The target was an Asp23/Gls24 family envelope stress response protein from a Chloroflexota bacterium.

Target sequence: MTDIRPQDTITIHPSVLLTTAERAATNVKGVSRMGNIPDVVVNLFRGHPQGNGVVLDLDKDKTVRIELYLVMMAGIDMVQTSKLVQQAVTRSIQDLVGMTVRAVNVHIEDVDYVSAEQPG

Starting minibinder sequence: SKAAARRREILRRANETIGRAAREVSGDPDDPDKVSFAENASVKAILIFLKENDKALAKVLEEFIASQ

The two are predicted to dock like this:
Amino acid sequence: MTDIRPQDTITIHPSVLLTTAERAATNVKGVSRMGNIPDVVVNLFRGHPQGNGVVLDLDKDKTVRIELYLVMMAGIDMVQTSKLVQQAVTRSIQDLVGMTVRAVNVHIEDVDYVSAEQPG
Amino acid sequence: SKAAARRREILRRANETIGRAAREVSGDPDDPDKVSFAENASVKAILIFLKENDKALAKVLEEFIASQ
Repeated sequence: MTDIRPQDTITIHPSVLLTTAERAATNVKGVSRMGNIPDVVVNLFRGHPQGNGVVLDLDKDKTVRIELYLVMMAGIDMVQTSKLVQQAVTRSIQDLVGMTVRAVNVHIEDVDYVSAEQPG
Repeated sequence: SKAAARRREILRRANETIGRAAREVSGDPDDPDKVSFAENASVKAILIFLKENDKALAKVLEEFIASQ
């Protein structure tokens, strides 16, 4: 059982947030995989938790901003899929760790072609 | 370089298109979670989106690709 103290002393390891966001995002239909975080962004956010297409900006008062870098499947509605990702990641973070999510920003890096009729 | 500047301008316009479409779907223009193409998004991804959402800009991008 995790050690949960009163709300003013809760400690959450950033790797939990990164993994939670990644899994929630990739479970959305239309998301092919996590994308790469662009080098300019990696350097800009040096020292912030990041990895596997996720960048976290942890603010005061248990709030978080989440930047996601994704690869979408071809032939899907990218806007609709992005909205579903935002909802899924927000729900997962808030339900699992009790943090307030200020934003989930979705950055589309690429599109994968997948053969829905005849996968190899 | 001129090519890099041109790509950034096309990307900026593509991101305006995706932002409008995202707000229209959500119905909340005042507090949208942002959806955008990453700064280094592939030309392929941008073109696929634009062919369905802004045919005029898709043509601009196709002409840019041909000039490379």

Nothing here was measured experimentally: the structures and the effects on binding were all computational predictions.

We begin with F37→Y in the binder, whose predicted effect was strongly negative. F37 sat on the binder's strand, with its ring against target I108. With tyrosine there, the binder could no longer be placed reliably on the target. Tyrosine adds only a hydroxyl, so the likely inference was that this greasy spot had no room, or no partner, for a polar group.

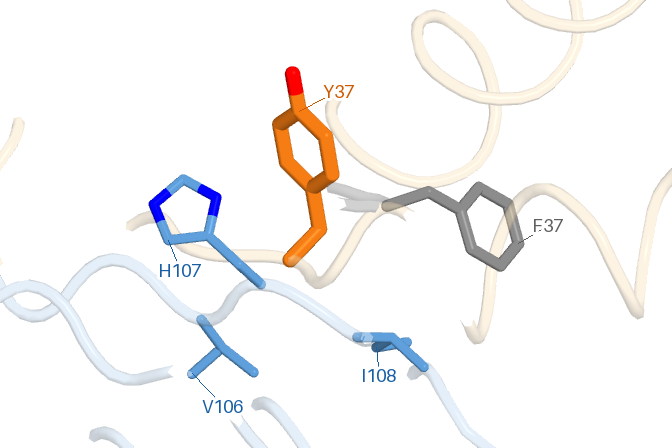
F37→Y overlaid on the parent's pose near target V106, H107 and I108, with the old side chain gray, the new one orange and target residues blue. Here and below, any dashes link polar atoms that lie close in one sampled model; a bond that most other predictions lack is treated as absent in the text.

For D33→L + A45→K, the predicted effect was also strongly negative. In the binder's loop, D33 had touched target Q86, and leucine extended that contact to S82 and K83. In the second helix, A45 had rested against target D110 and V111; lysine kept V111 and formed a salt bridge with D110.

Elsewhere, binder I18, P32 and V35 gained contacts, but binder S42 lost its hydrogen bond to D110, and the backbone of binder K34 lost those to target Q86 and N105. The new salt bridge may have come at the expense of a better arrangement, though the two replacements could not be judged separately.

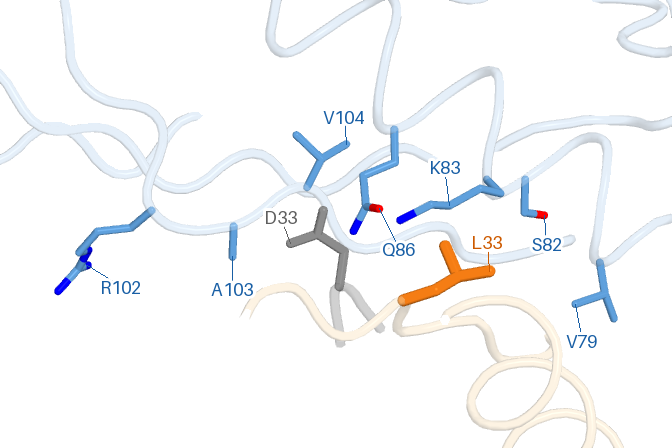
D33→L among target V79, S82, K83, Q86 and V104.

The mutant F37→Q had a large negative predicted effect. It exchanged the ring that met target I108 for a flexible, polar amide, and no dependable binding geometry emerged. As with tyrosine, the position seemed to need a wholly nonpolar side chain.

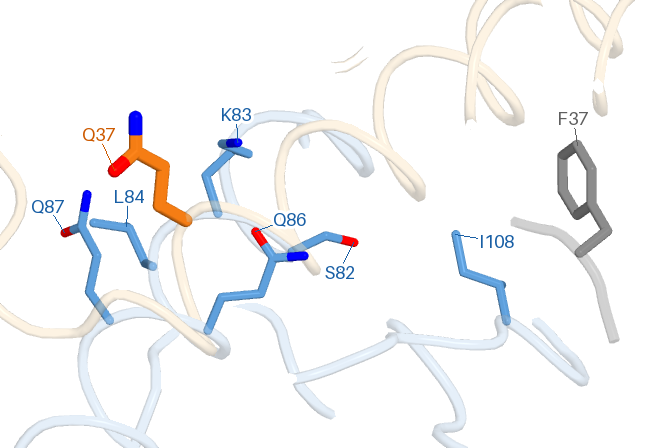
F37→Q superimposed on the parent's pose, with target S82, K83, Q86 and I108.

With V35→H + S36→Y, both on the binder's strand, the predicted effect was sharply negative. V35 had leaned on target S82. S36 had paired its backbone with target V106 and I108, as neighboring strands do in a sheet, and also hydrogen-bonded to H107. The mutant's placement was uncertain, perhaps because bulky rings kept the strands from approaching closely.

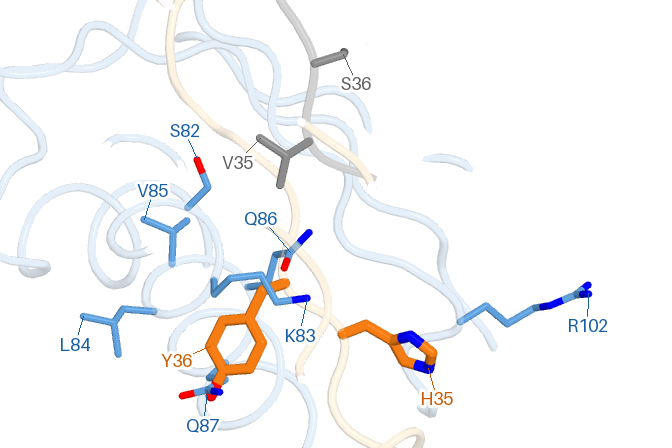
V35→H + S36→Y overlaid on the parent's pose, near target S82, K83, Q86 and R102.

A21→V + A41→H gave a predicted effect that was heavily negative. A21, in the binder's first helix, had only grazed target V79, while A41, in the loop after the strand, had lain against target E109. Both side chains grew, and the prediction no longer settled on a complex. Crowding at either site was a plausible cause.

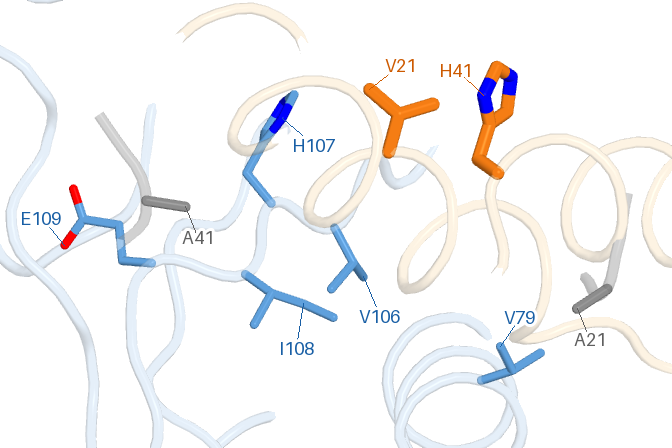
A21→V + A41→H on the parent's pose, beside target V79, H107, I108 and E109.

The predicted effect of K34→H + S42→G was strongly negative. These binder residues held opposite ends of the strand pairing. K34 had made backbone hydrogen bonds to target Q86, N105 and V106, while S42 had bonded to the backbone of target E109 and to D110. The mutant had no trustworthy docked position. Glycine removes the serine hydroxyl and loosens a loop, and histidine is stiffer than lysine, so either end could have suffered.

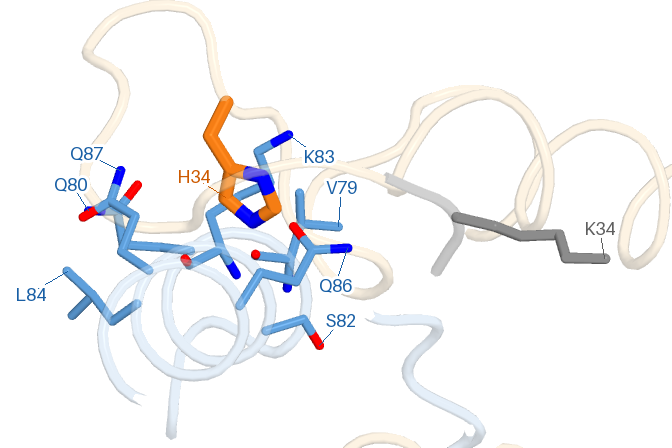
K34→H superimposed on the parent's pose, with target S82, K83, Q86 and Q87.

Next came K34→F + N40→F, with a large negative predicted effect. Besides its backbone bonds, binder K34 had lain along target N105, whereas binder N40 had scarcely reached target P38. How the mutant would sit was left unresolved. Hydrophobic rings may have been a poor match for these polar loop positions.

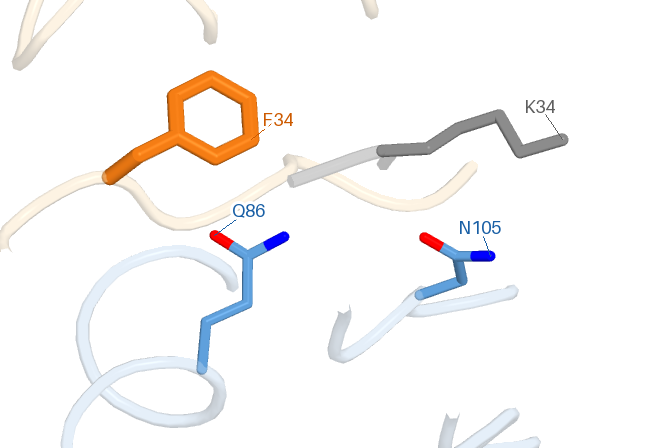
K34→F overlaid on the parent's pose, next to target Q86 and N105.

For A41→R + K44→F, the predicted effect was deeply negative. Binder K44, in the second helix, had formed a salt bridge with target D110, hydrogen-bonded to the backbone of V111 and rested against Y113. Phenylalanine can supply neither polar interaction. Arginine in place of A41 might have seemed a natural partner for target E109, yet the mutant found no convincing fit. Losing the lysine's charge was one reasonable explanation, and the bulk of arginine another.

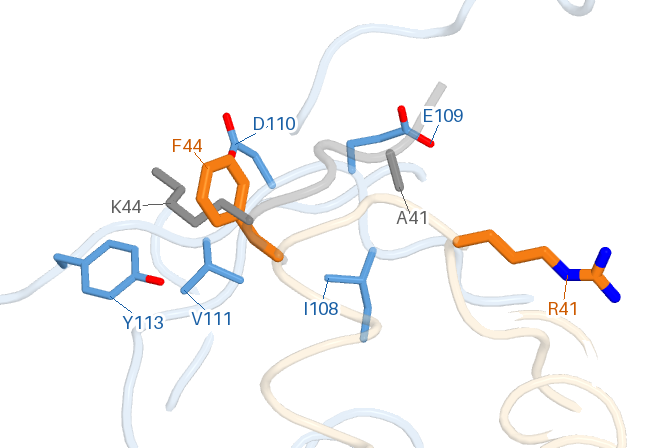
A41→R + K44→F with target I108, E109, D110, V111 and Y113.

A21→M + A45→M had a strongly negative predicted effect as well. A long side chain replaced an alanine in each binder helix, one at the edge of target V79 and the other against D110 and V111. The modelled complex became unreliable. Each position had now been enlarged in two unfavorable mutants, which hinted at limited space, although neither had been changed alone.

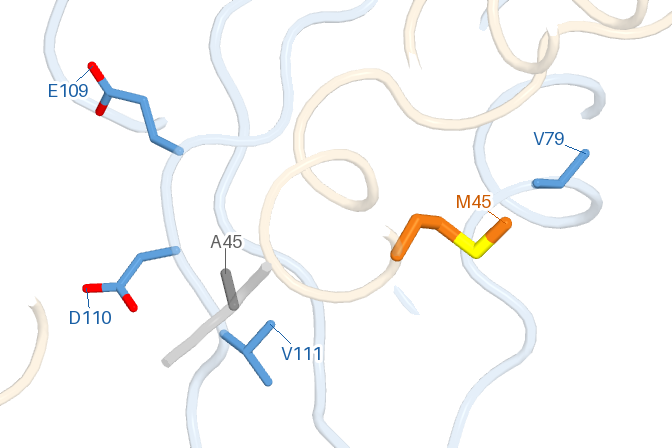
A21→M + A45→M on the parent's pose, showing A45→M with target V79, E109, D110 and V111.

The single replacement D33→K produced a large negative predicted effect. It reversed the charge of the binder loop residue that touched target Q86, and the binder's location became uncertain. With target K83 and R102 nearby, a long, positively charged side chain may have been repelled.

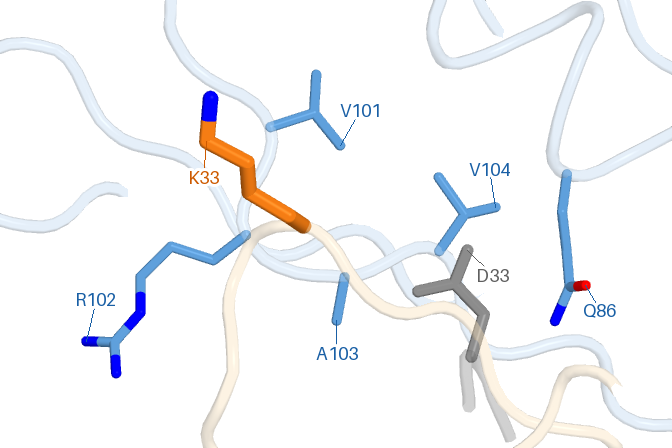
D33→K superimposed on the parent's pose, near target Q86, R102, A103 and V104.

With D33→L + F49→W, the predicted effect was positive, and this mutant became the parent sequence. Leucine again spread from target Q86 to S82 and K83. Tryptophan, in the binder's second helix, kept phenylalanine's partners, target M78 and V79, and offered them a broader ring. Binder I18 gained contact with target V79, V35 with I108, and E39 with V40, although the backbone of binder K34 gave up its hydrogen bonds to Q86 and N105.

Leucine at position 33 had behaved much the same way alongside A45→K, so the opposite outcomes pointed to the accompanying replacements. Fuller coverage of the hydrophobic patch by tryptophan was a plausible benefit, but F49→W was never tested alone.

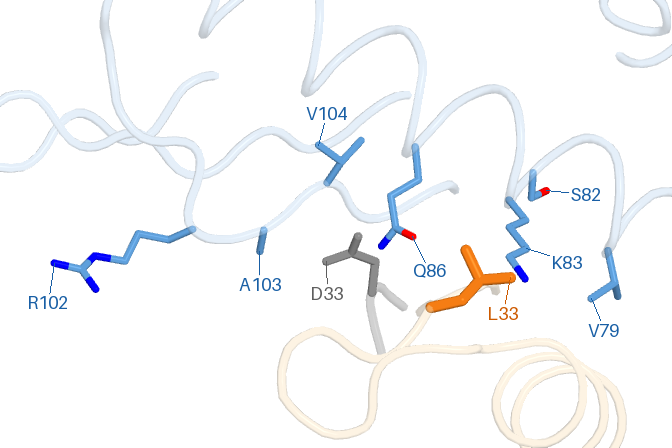
D33→L with target V79, S82, K83, Q86 and R102.

On this new parent sequence, the predicted effect of F37→V was strongly negative. Valine still reached target I108, but contacts vanished between binder I18 and target V79, binder A38 and target Y69, and binder E39 and target V40. Being nonpolar was evidently not enough. Taken with the tyrosine and glutamine mutants, this suggested that phenylalanine's size and its lack of polar groups both helped to seat the binder.

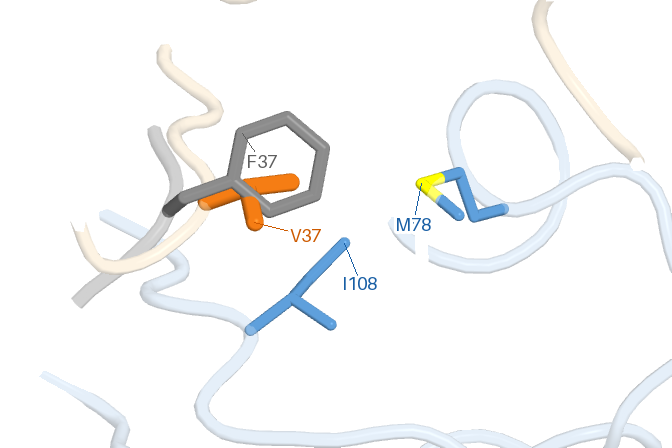
F37→V beside target M78 and I108.

E39→F + K44→A came out with a heavily negative predicted effect. Binder E39, in the loop, had touched target P38 and V40. Alanine at binder position 44 was too short and nonpolar to reproduce lysine's interactions with target D110, V111 and Y113. No credible complex was obtained. This again fitted an important role for K44, though the new ring at position 39 could also have contributed.

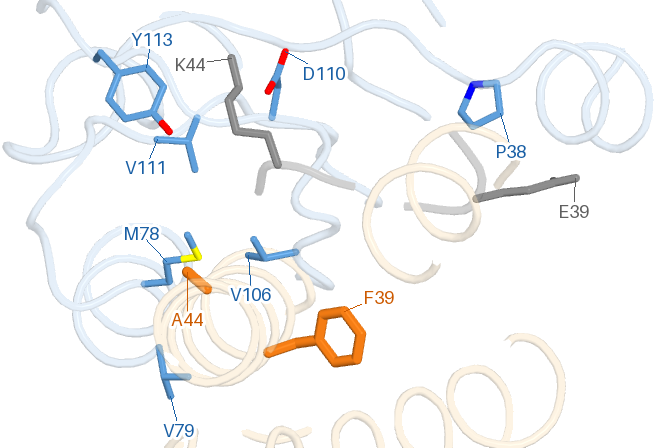
E39→F + K44→A overlaid on the parent's pose, with target P38, D110, V111 and Y113.

The predicted effect of L33→N was positive, and it was carried forward with W49 into the parent sequence. Asparagine gave up leucine's contacts with target S82 and K83, kept Q86, and added a hydrogen bond to the backbone of target V104. Binder K34 recovered its backbone bonds to Q86 and N105, and binder D31 formed a salt bridge with target K83. Binder V35 lost target I108, and binder E39 drew back from target V40.

Because only one residue changed, the gain belonged to asparagine. A compact, neutral amide seemed to suit this polar corner better than leucine did, bonding to the target while letting the surrounding loop do the same.

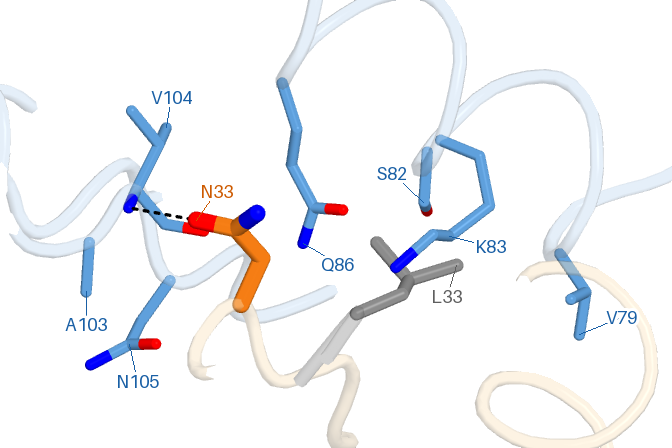
L33→N among target S82, K83, Q86, V104 and N105.

For V25→R + E39→Y, the predicted effect was strongly negative. Arginine, in the binder's first helix, kept valine's contact with target V79 and added a salt bridge to D77. Tyrosine made no consistent contact where glutamate had brushed target P38 and V40. Meanwhile binder K44 lost both its salt bridge to target D110 and its hydrogen bond to V111. The new charge pair apparently did not make up for that loss, and which replacement caused it was unclear.

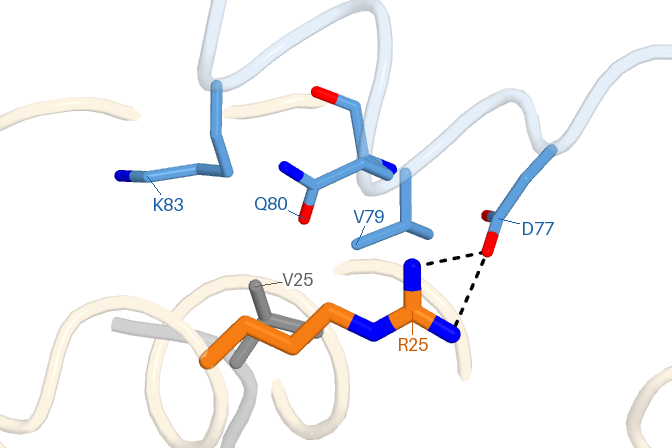
V25→R with target D77, V79, Q80 and K83.

I18→R had a large negative predicted effect. Isoleucine, in the binder's first helix, had nestled against target V79, and arginine lay against M78 instead. That contact change alone hardly explained so large a drop. A likely cost was bringing a charge, with no acidic partner, onto a hydrophobic patch.

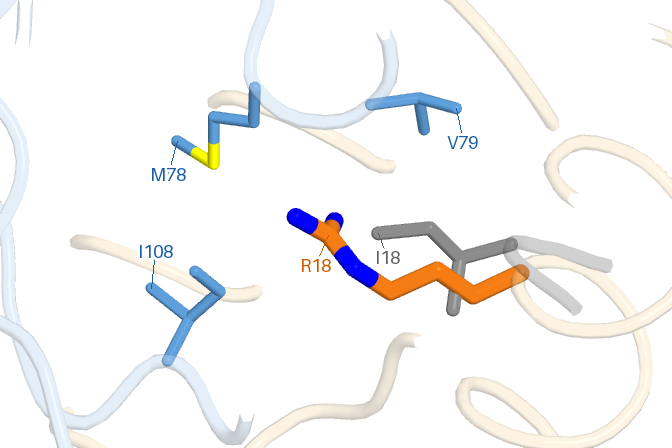
I18→R near target M78, V79 and I108.

With V35→S + A41→L, the predicted effect was sharply negative. Binder V35 had contacted target S82, and binder A41 target E109; the mutant could not be positioned with any certainty. Serine has less nonpolar surface than valine and favors strands less, while leucine may have crowded the loop, as histidine and arginine may have done before. Either could have been responsible.

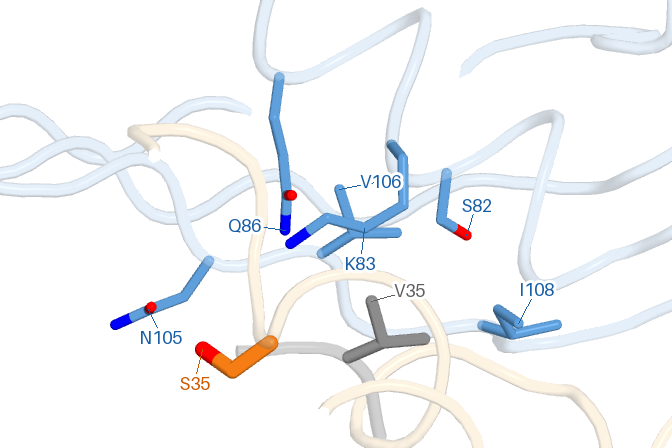
V35→S + A41→L superimposed on the parent's pose, showing V35→S with target S82, Q86, N105, V106 and I108.

The best design overall differed from the start by D33→N + F49→W. Together their predicted effect was strongly positive, and the interface was modelled with confidence.

Final sequence: SKAAARRREILRRANETIGRAAREVSGDPDDPNKVSFAENASVKAILIWLKENDKALAKVLEEFIASQ

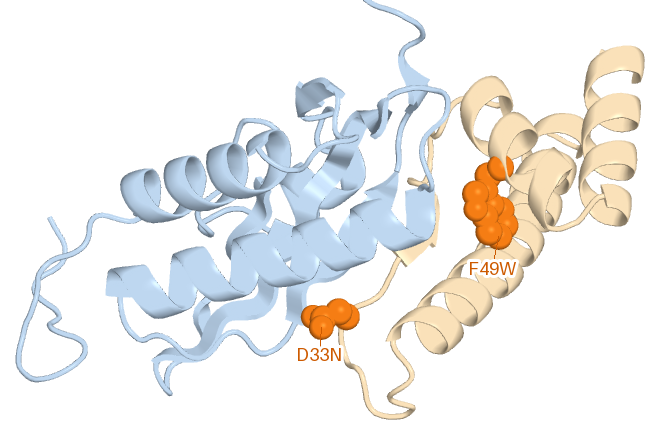
The final complex, with the target pale blue, the binder pale orange and the side chains that differ from the start as orange spheres.

So what did this target want? The predictions favored a binder whose backbone, from K34 to S42, paired with the target's strand at V106, I108 and E109. Within that stretch they favored valine at 35, serines at 36 and 42 to bond with target H107 and D110, and above all phenylalanine at 37 against target I108. Target M78 and V79 were best covered by nonpolar side chains, with binder W49 meeting both and binder I18 and V25 meeting V79.

Polar interactions held the two ends. At one, a small neutral amide at binder position 33 reached the backbone of target V104, while binder D31 paired with K83. At the other, lysine at binder position 44 engaged target D110 and V111, with binder I48 resting against V111 and Y113.

The predictions argued against a smaller or more polar residue at binder position 37, and against positive charge at 18 or 33. Less firmly, since those replacements came in pairs, they disfavored removing K44, enlarging the alanines at 21, 41 and 45, or adding rings at 34 to 36, 39 and 40. Nor did they reward a new salt bridge that came with the loss of existing bonds to target D110.